Nanobody substitutions against a Brumimicrobium anti-sigma factor antagonist

The starting design is a nanobody that sits on a helical face of an anti-sigma factor antagonist from Brumimicrobium. All structures and effects described here are model predictions, not measurements.

Target sequence: MSFSTQLEIQSSICILFFSGTILTKEKVDETLAIVDHELENGQKKFIIDLKELKQINSSGLNLILRIFTHIRNKGGELFLINANKTVSELFKISKLNTVFNISADKQAAINQLNAPEA

Starting nanobody, numbered sequentially along the chain: DVQLVESGGGLVHPGGSLRLSCAASGRTSSIFAVGWFRQAPGKDREFVAAIWWNVSLGYYADSVQGRFTISRDNDKNSVYLQMNSLKPEDTAVYYCAALVRVGDLDDPDEYDYWGRGTQVTVSS

In silico complex, binder last:
């Protein structure tokens, strides 16, 4: 199955919906182009919705890592939501849970993205 | 600091196999990932494969997918690159590199520590 990314913008938050399990260079480039375009337009708040992923392979994990670094380098924030137990455990083992902001659902991530800075 | 030593390069006929080793020492607990890069004469360094240090999860360039396998020996702080079905275009110096922070696995500029390289030549 081909990997795909759908973008929705909700109240100045960019929500990327991931689906599929197999990545091609074309799909990776397309996804990064979507993120970079929104960063160039001044967007700083991002959510990746993992609901439609049952598992994640190395290509998918690296794409999330690349998205994270692009957003971080522009001063933005990224939350991951709806990861299942298998995917969440992989984040823990790889120690990416110490780097990524992971929330249980969309509303929690929105609340944290909109929270005042300390 | 992390030190990396590559070995296992050599001359092989097309279709042959080689196994490269990368021995890591020093502050290996700081390693996030180890990558293999290659550089042919007159060309830029090219990403080949990488492995997350804490999981057995390999990530590959399209040009080597299905032919190369990256793995890690839990007991020896060593990373291996098994290269099968070798082609003349795989001829290059192969470098092992360590990434000690979260970063893009394909980007050589993200890697802080590099080995000296090992030559792989695929020729008749």
């Amino acid at each position: 199955m081909s990997f795909s990314t759908q973008l929705e913008i909700q109240s100045s938050i960019c929500i990327l919906f991931f689906s599929g399990t197999i990545l091609t260079k074309e799909k990776v480039d397309e996804t990064l182009a979507i993120v970079d375009h929104e960063l160039e337009n001044g967007q700083k708040k991002f959510i990746i919705d993992l609901k439609e992923l049952k598992q994640i392979n190395s290509s998918g994990l690296n794409l999330i890592l690349r998205i994270f670094t692009h957003i971080r380098n522009k001063g933005g924030e990224l939350f991951l939501i709806n990861a299942n137990k298998t995917v969440s455990e992989l984040f823990k083992i790889s120690k990416l849970n110490t780097v990524f902001n992971i929330s249980a659902d969309k509303q929690a991530a929105i609340n944290q993205l909109n929270a005042p800075e300390a | 600091d992390v030190q990396l030593v590559e070995s296992g390069g050599g001359l092989v006929h097309p279709g042959g196999s080689l196994r490269l080793s990368c021995a890591a020492s020093g502050r290996t607990s700081s390693i996030f990932a180890v990558g293999w890069f290659r550089q042919a004469p007159g060309k830029d360094r090219e990403f080949v494969a990488a492995i997350w240090w804490n999981v057995s999860l390999g990530y590959y360039a399209d040009s080597v997918q299905g032919r190369f396998t990256i793995s890690r020996d839990n007991d020896k702080n060593s990373v291996y690159l098994q290269m099968n079905s070798l082609k003349p275009e795989d001829t290059a110096v192969y470098y092992c590199a360590a990434l000690v922070r979260v970063g893009d696995l394909d980007d050589p500029d993200e890697y802080d520590y590099w080995g000296r390289g090992t030559q792989v030549t695929v020729s008749s």

In CDR2, W52, G58 and Y59 cover the target's S58, S59, L61 and N62, while V55 and L57 reach target L90, I93 and S94. F32 in CDR1 and V102 in CDR3 share the target's L96, and V102 also meets target F68 and V99. CDR3's D104 and D106 both form salt bridges with target R66. All substitutions are in the nanobody, each made on the best design so far, called the working design.

1. Against the target, the N54→T, L105→Y form is predicted to perform worse than the starting design. N54 in CDR2 only grazes target I93 and K95, and L105 in CDR3 only grazes target N62 and L65. The variant has no reliable placement, and these light contacts do not explain why.

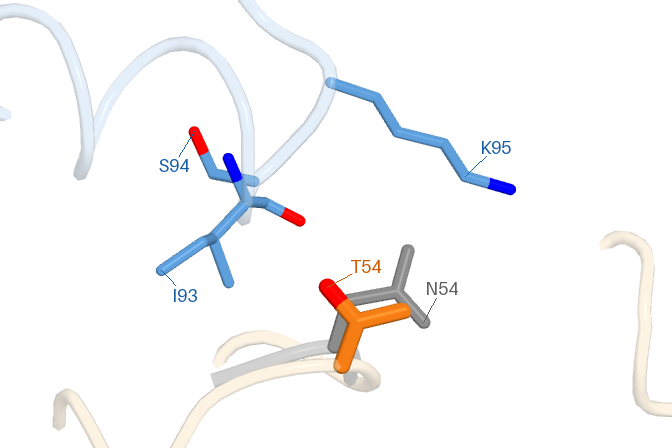
N54→T overlaid on the earlier pose near target I93, S94 and K95, with the old side chain gray, the new one orange and the target blue. Each close-up shows one of several predicted models, with close polar atoms joined by dashes; the text counts only contacts that most of the models share.

2. The read on W52→H with G103→W: probably a large loss in affinity. The model finds no convincing pose. Histidine offers target L61 less hydrophobic surface, and tryptophan may crowd the spot where CDR3's G103 skirts target L65 and T69. Either could be responsible.

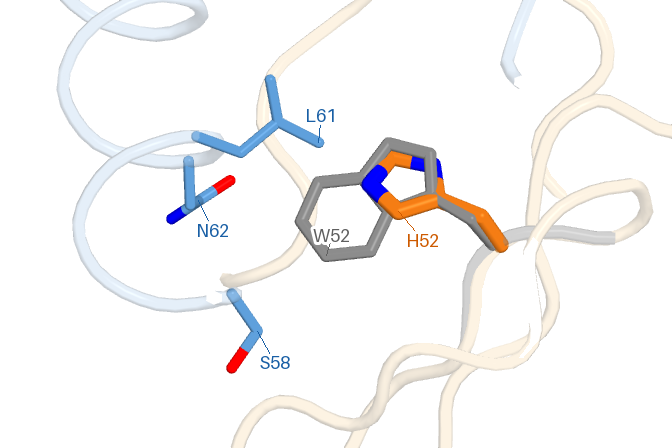
W52→H overlaid on the earlier pose beside target S58, L61 and N62.

3. Put simply, W52→F is predicted to make the nanobody stick more tightly. The ring moves from target S58 and L61 to L61 and L65, suggesting that a compact, nonpolar aromatic suits this leucine pair. CDR3's E110 also gains a salt bridge with target R72. This becomes the working design.

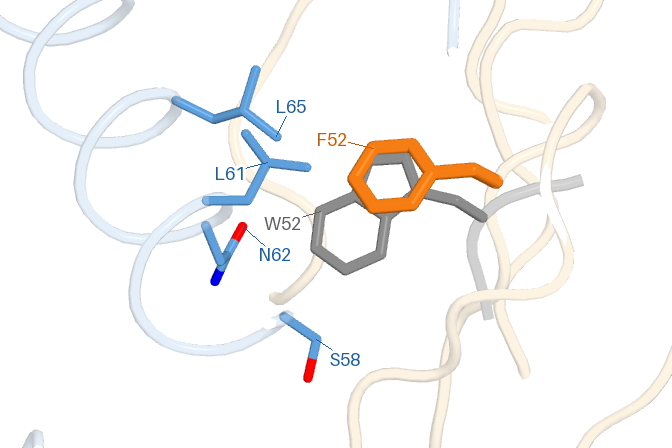
W52→F among target S58, L61, N62 and L65.

4. The L57→G, D104→Y form is predicted to perform far worse than the working design. Glycine removes the side chain resting on target S58 and L90, and tyrosine removes the charge paired with target R66. No dependable pose remains, and the two effects cannot be separated.

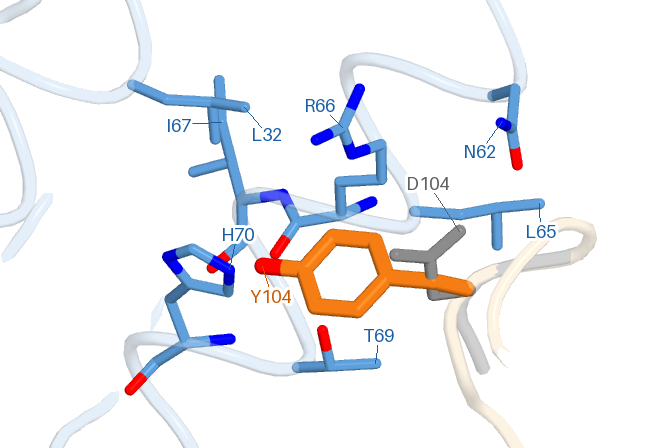
D104→Y overlaid on the earlier pose near target R66, T69 and H70.

5. F32→K probably brings a large loss in affinity. F32 lies against target L65 and L96, and the lysine variant cannot be placed reliably. Putting a charge between two leucines is likely to be costly.

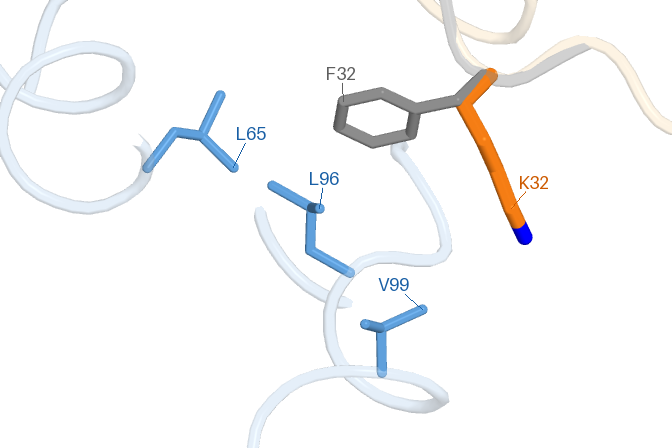
F32→K overlaid on the earlier pose beside target L65, L96 and V99.

6. With Y59→G and E110→R, the nanobody is expected to stick much less tightly. Glycine gives up a ring that covers target S58, S59 and N62 and hydrogen-bonds to N62. Arginine replaces the acidic partner of target R72 with a like charge. Either could account for the lack of a settled pose.

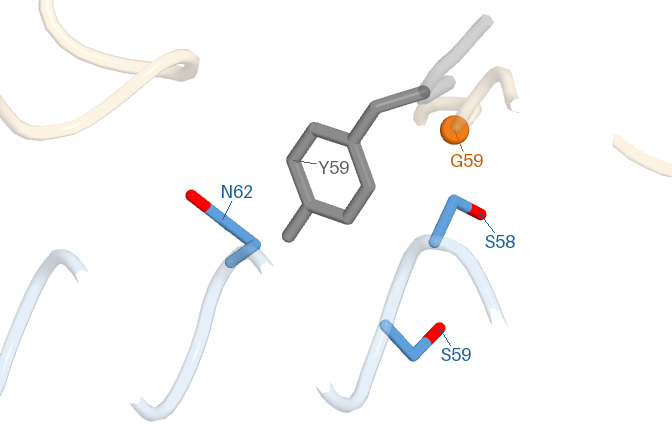
Y59→G beside target S58, S59 and N62.

7. The V55→P, V102→P form is predicted to outperform the working design. P55 keeps target I93 and S94 and adds L90. P102 keeps target L96 and V99 but loses F68 and a backbone hydrogen bond to R72. The nanobody's F52 picks up target S58 as L57 eases off it. The prolines may stiffen the loops while still supplying nonpolar surface, though neither can be credited alone. Both carry forward.

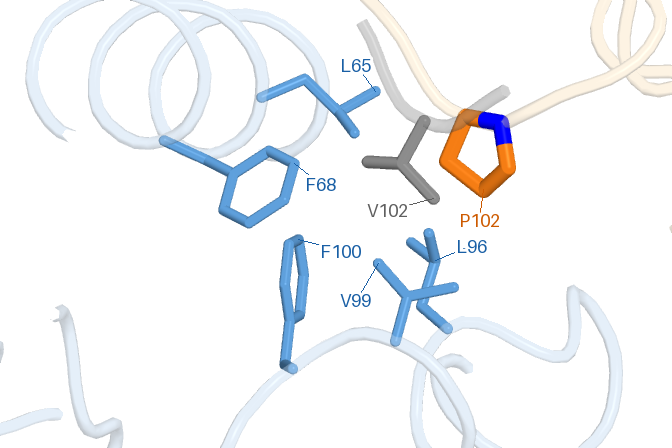
V102→P near target L65, F68, L96 and V99.

8. The read on L99→Q: probably a gain in affinity. Neither residue at this CDR3 position makes lasting contact with the target, so the effect may come through loop shape. D104 gains packing and a backbone hydrogen bond with target T69, and D106 trades its salt bridge to target R66 for a hydrogen bond to target N62. Q99 joins the working design.

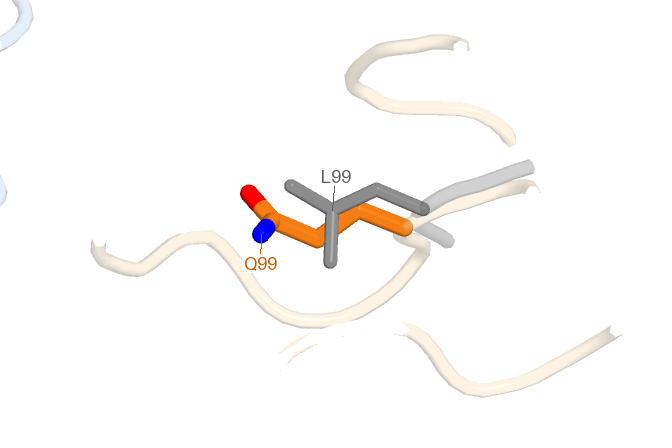
L99→Q, with no target residue close enough to draw.

9. Together, N54→D and P102→I are predicted to loosen binding greatly. Position 54 brushes target I93 and S94 before and after. I102 keeps target L96 and V99 and adds a backbone hydrogen bond to R72, while the nanobody's D106 regains its bridge to target R66. The contacts do not explain the loss, though giving up proline's rigidity may contribute.

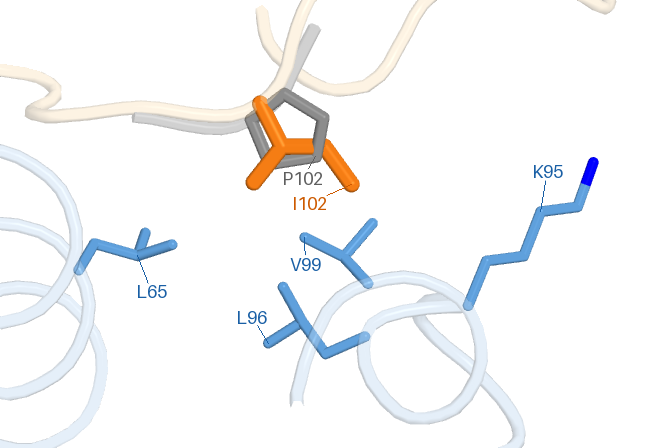
P102→I near target L65, K95, L96 and V99.

10. Against the target, the Y59→W form is predicted to do far worse than the working design. It has no trustworthy pose. Tryptophan is still aromatic, but it is bulkier and lacks tyrosine's hydroxyl, so it probably cannot match the fit and hydrogen bond at target N62.

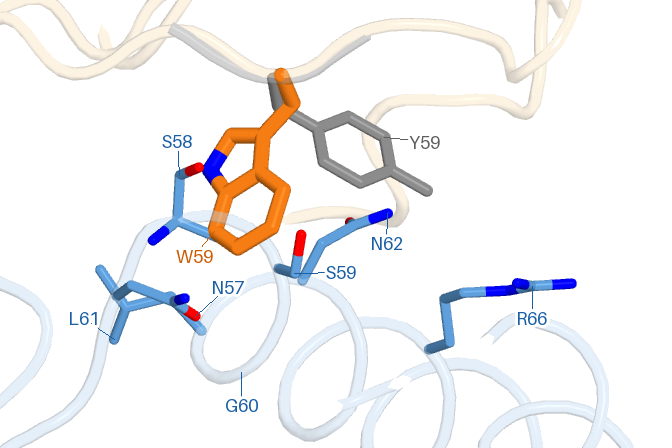
Y59→W overlaid on the earlier pose near target S58, S59 and N62.

11. N54→D with D106→N probably gives a gain in affinity. D54 stays at the edge of target I93 and S94, and N106 keeps the hydrogen bond to target N62, so the contacts reveal no cause. D106 has no salt bridge by this stage, which may make its charge dispensable. Both substitutions carry forward, and D54's presence here casts suspicion on P102→I in design 9.

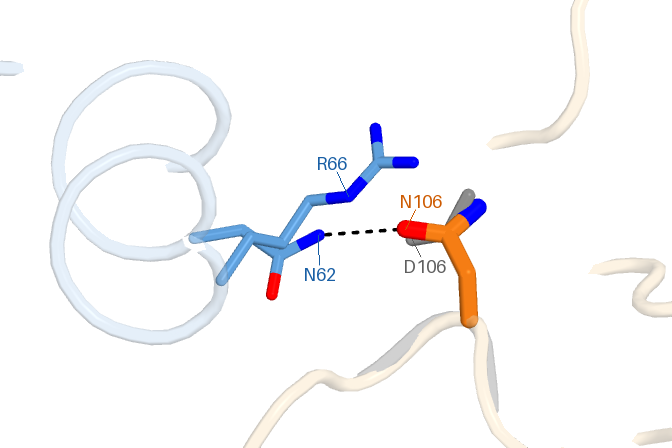
D106→N beside target N62 and R66.

12. Put simply, F32→W with P102→I is expected to make the nanobody hold much less tightly. W32 leaves target L65 and lies on K95, L96 and V99. I102 swaps target L96 for L65 and adds a backbone hydrogen bond to R72. In CDR2, F52 loses target S58 and P55 loses target L90, suggesting that the larger side chains shift the nanobody's seating. Both designs with I102 fare poorly, but neither isolates it.

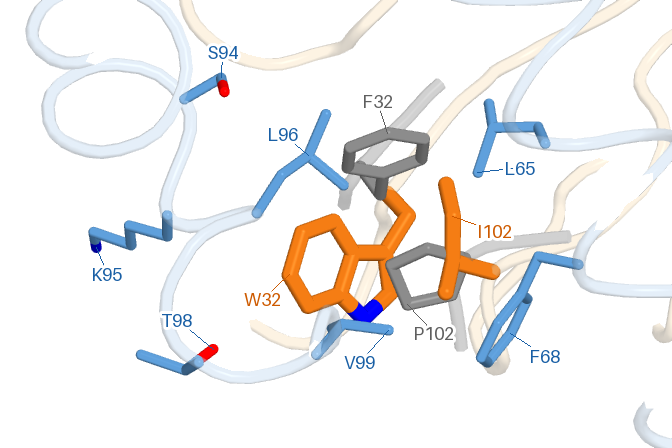
P102→I and F32→W near target L65, K95, L96 and V99.

13. The L105→N form is predicted to fall far below the working design. L105 now packs against target N62 and hydrogen-bonds to it through the backbone. Asparagine still makes a hydrogen bond but loses the packing, so leucine's shape and nonpolar bulk appear to matter even beside a polar residue.

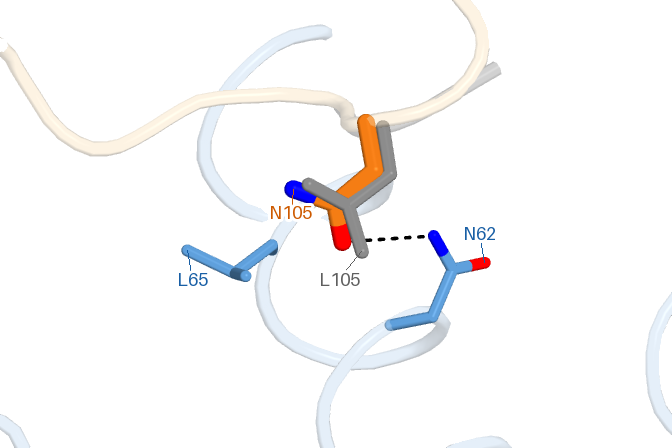
L105→N beside target N62 and L65.

14. The read on N106→W: probably a large drop in affinity. The hydrogen bond to target N62 gives way to packing against target R66. A small polar partner for N62, whether aspartate or asparagine, seems to suit this position better than a broad ring.

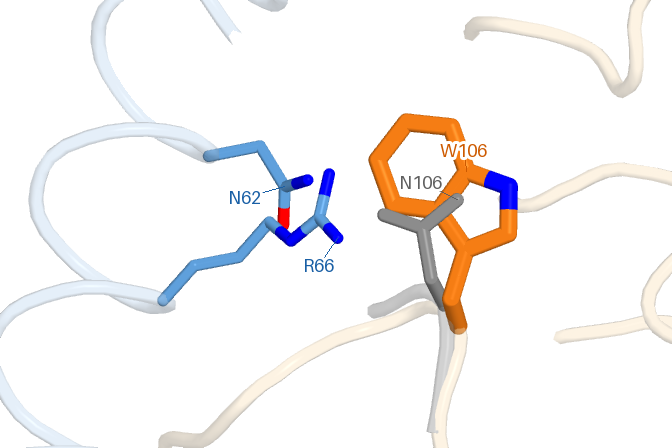
N106→W beside target N62 and R66.

15. D104→Y with L105→A is predicted to weaken the nanobody's hold greatly. D104 supplies the salt bridge to target R66 and a backbone hydrogen bond to target T69, and it packs on both. Tyrosine lacks the charge, and alanine removes most of the side chain lying on target N62. The model cannot settle on a pose.

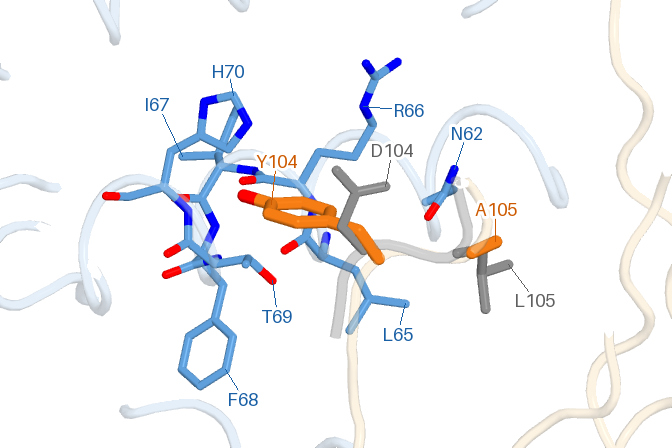
D104→Y and L105→A overlaid on the earlier pose near target N62, R66 and T69.

16. The D54→L, L57→S form is predicted to perform far worse than the working design. Position 54 goes from grazing target I93 and S94 to I93 alone, and position 57 from grazing target S58 and L61 to S58 alone. Such small differences do not explain the result, which may involve CDR2's own shape.

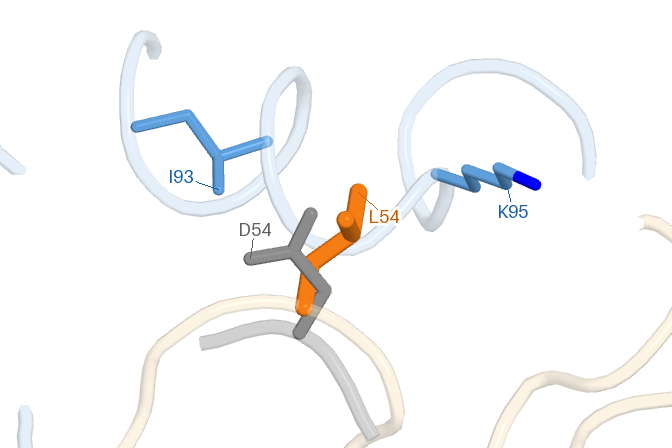
D54→L near target I93 and K95.

17. Y59→W with L105→V probably causes a large loss in affinity. W59 still lies on target S59 and N62 but loses S58 and the hydrogen bond to N62. V105 hardly reaches target N62, and the nanobody's P55 slips off target S94. Both substitutions erode contact with N62, and Y59→W already fares poorly alone.

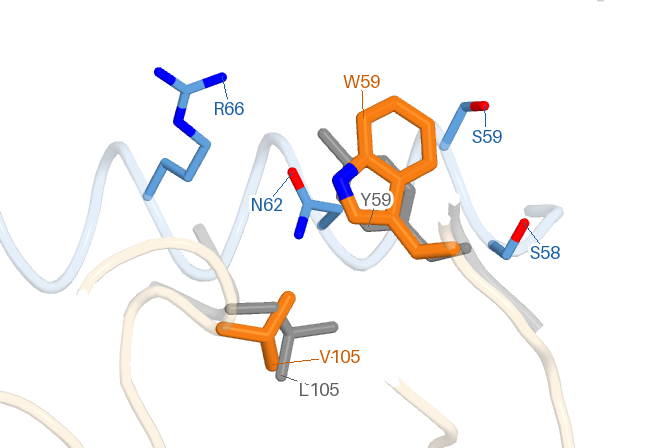
Y59→W and L105→V near target S58, S59, N62 and R66.

18. Put simply, D104→Y is predicted to make the nanobody stick far less tightly. This substitution alone leaves no reliable pose, consistent with designs 4 and 15. The likely reason is that a bulky, neutral ring cannot replace a short acid that pairs with target R66 and fits against T69.

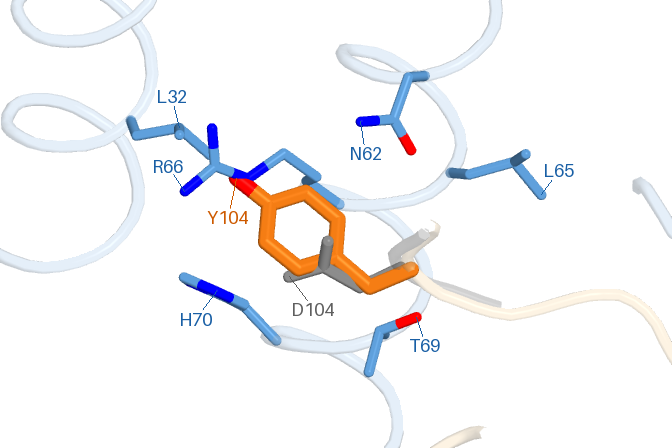
D104→Y overlaid on the earlier pose near target R66, T69 and H70.

The best overall is design 11, which carries W52→F, N54→D, V55→P, L99→Q, V102→P and D106→N. It is predicted to bind far better than the start, and its interface is modelled with confidence.

Final sequence: DVQLVESGGGLVHPGGSLRLSCAASGRTSSIFAVGWFRQAPGKDREFVAAIFWDPSLGYYADSVQGRFTISRDNDKNSVYLQMNSLKPEDTAVYYCAAQVRPGDLNDPDEYDYWGRGTQVTVSS

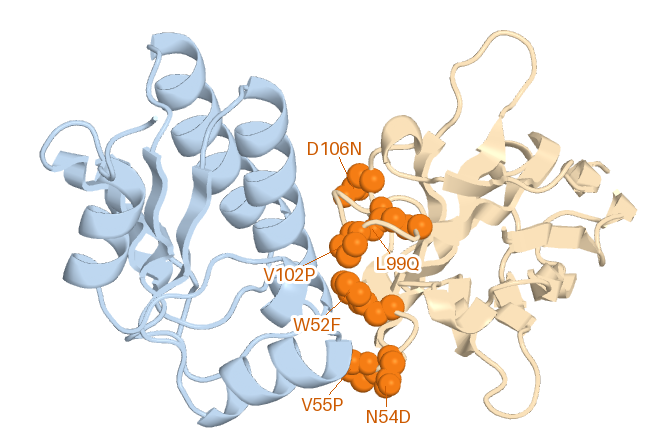
The final complex, with the target pale blue, the nanobody pale orange and side chains that differ from the start as orange spheres.

The predictions favor compact nonpolar side chains over the target's hydrophobic surface: F32 on L65 and L96, F52 on L61 and L65, P55 on L90, I93 and S94, and P102 on L96 and V99. The prolines are supported as a pair. Away from the interface, glutamine is favored over leucine at nanobody position 99.

On the polar side, the predictions favor surrounding target N62 with tyrosine at nanobody position 59, leucine at 105 and a small hydrogen-bonding residue at 106. They also favor a short acid at 104 for target R66. The nanobody's E110 pairs with target R72, its G58 backbone hydrogen-bonds to target S58, and its framework D62 rests on target K25, though none of these is tested alone.

The clearest things to avoid in the nanobody, going by the predictions, are lysine at 32, tryptophan at 59 or 106, tyrosine at 104 and asparagine at 105. Isoleucine at 102 is also suspect. Extra bulk or an added hydrogen bond is no guarantee of a better modelled fit on this target.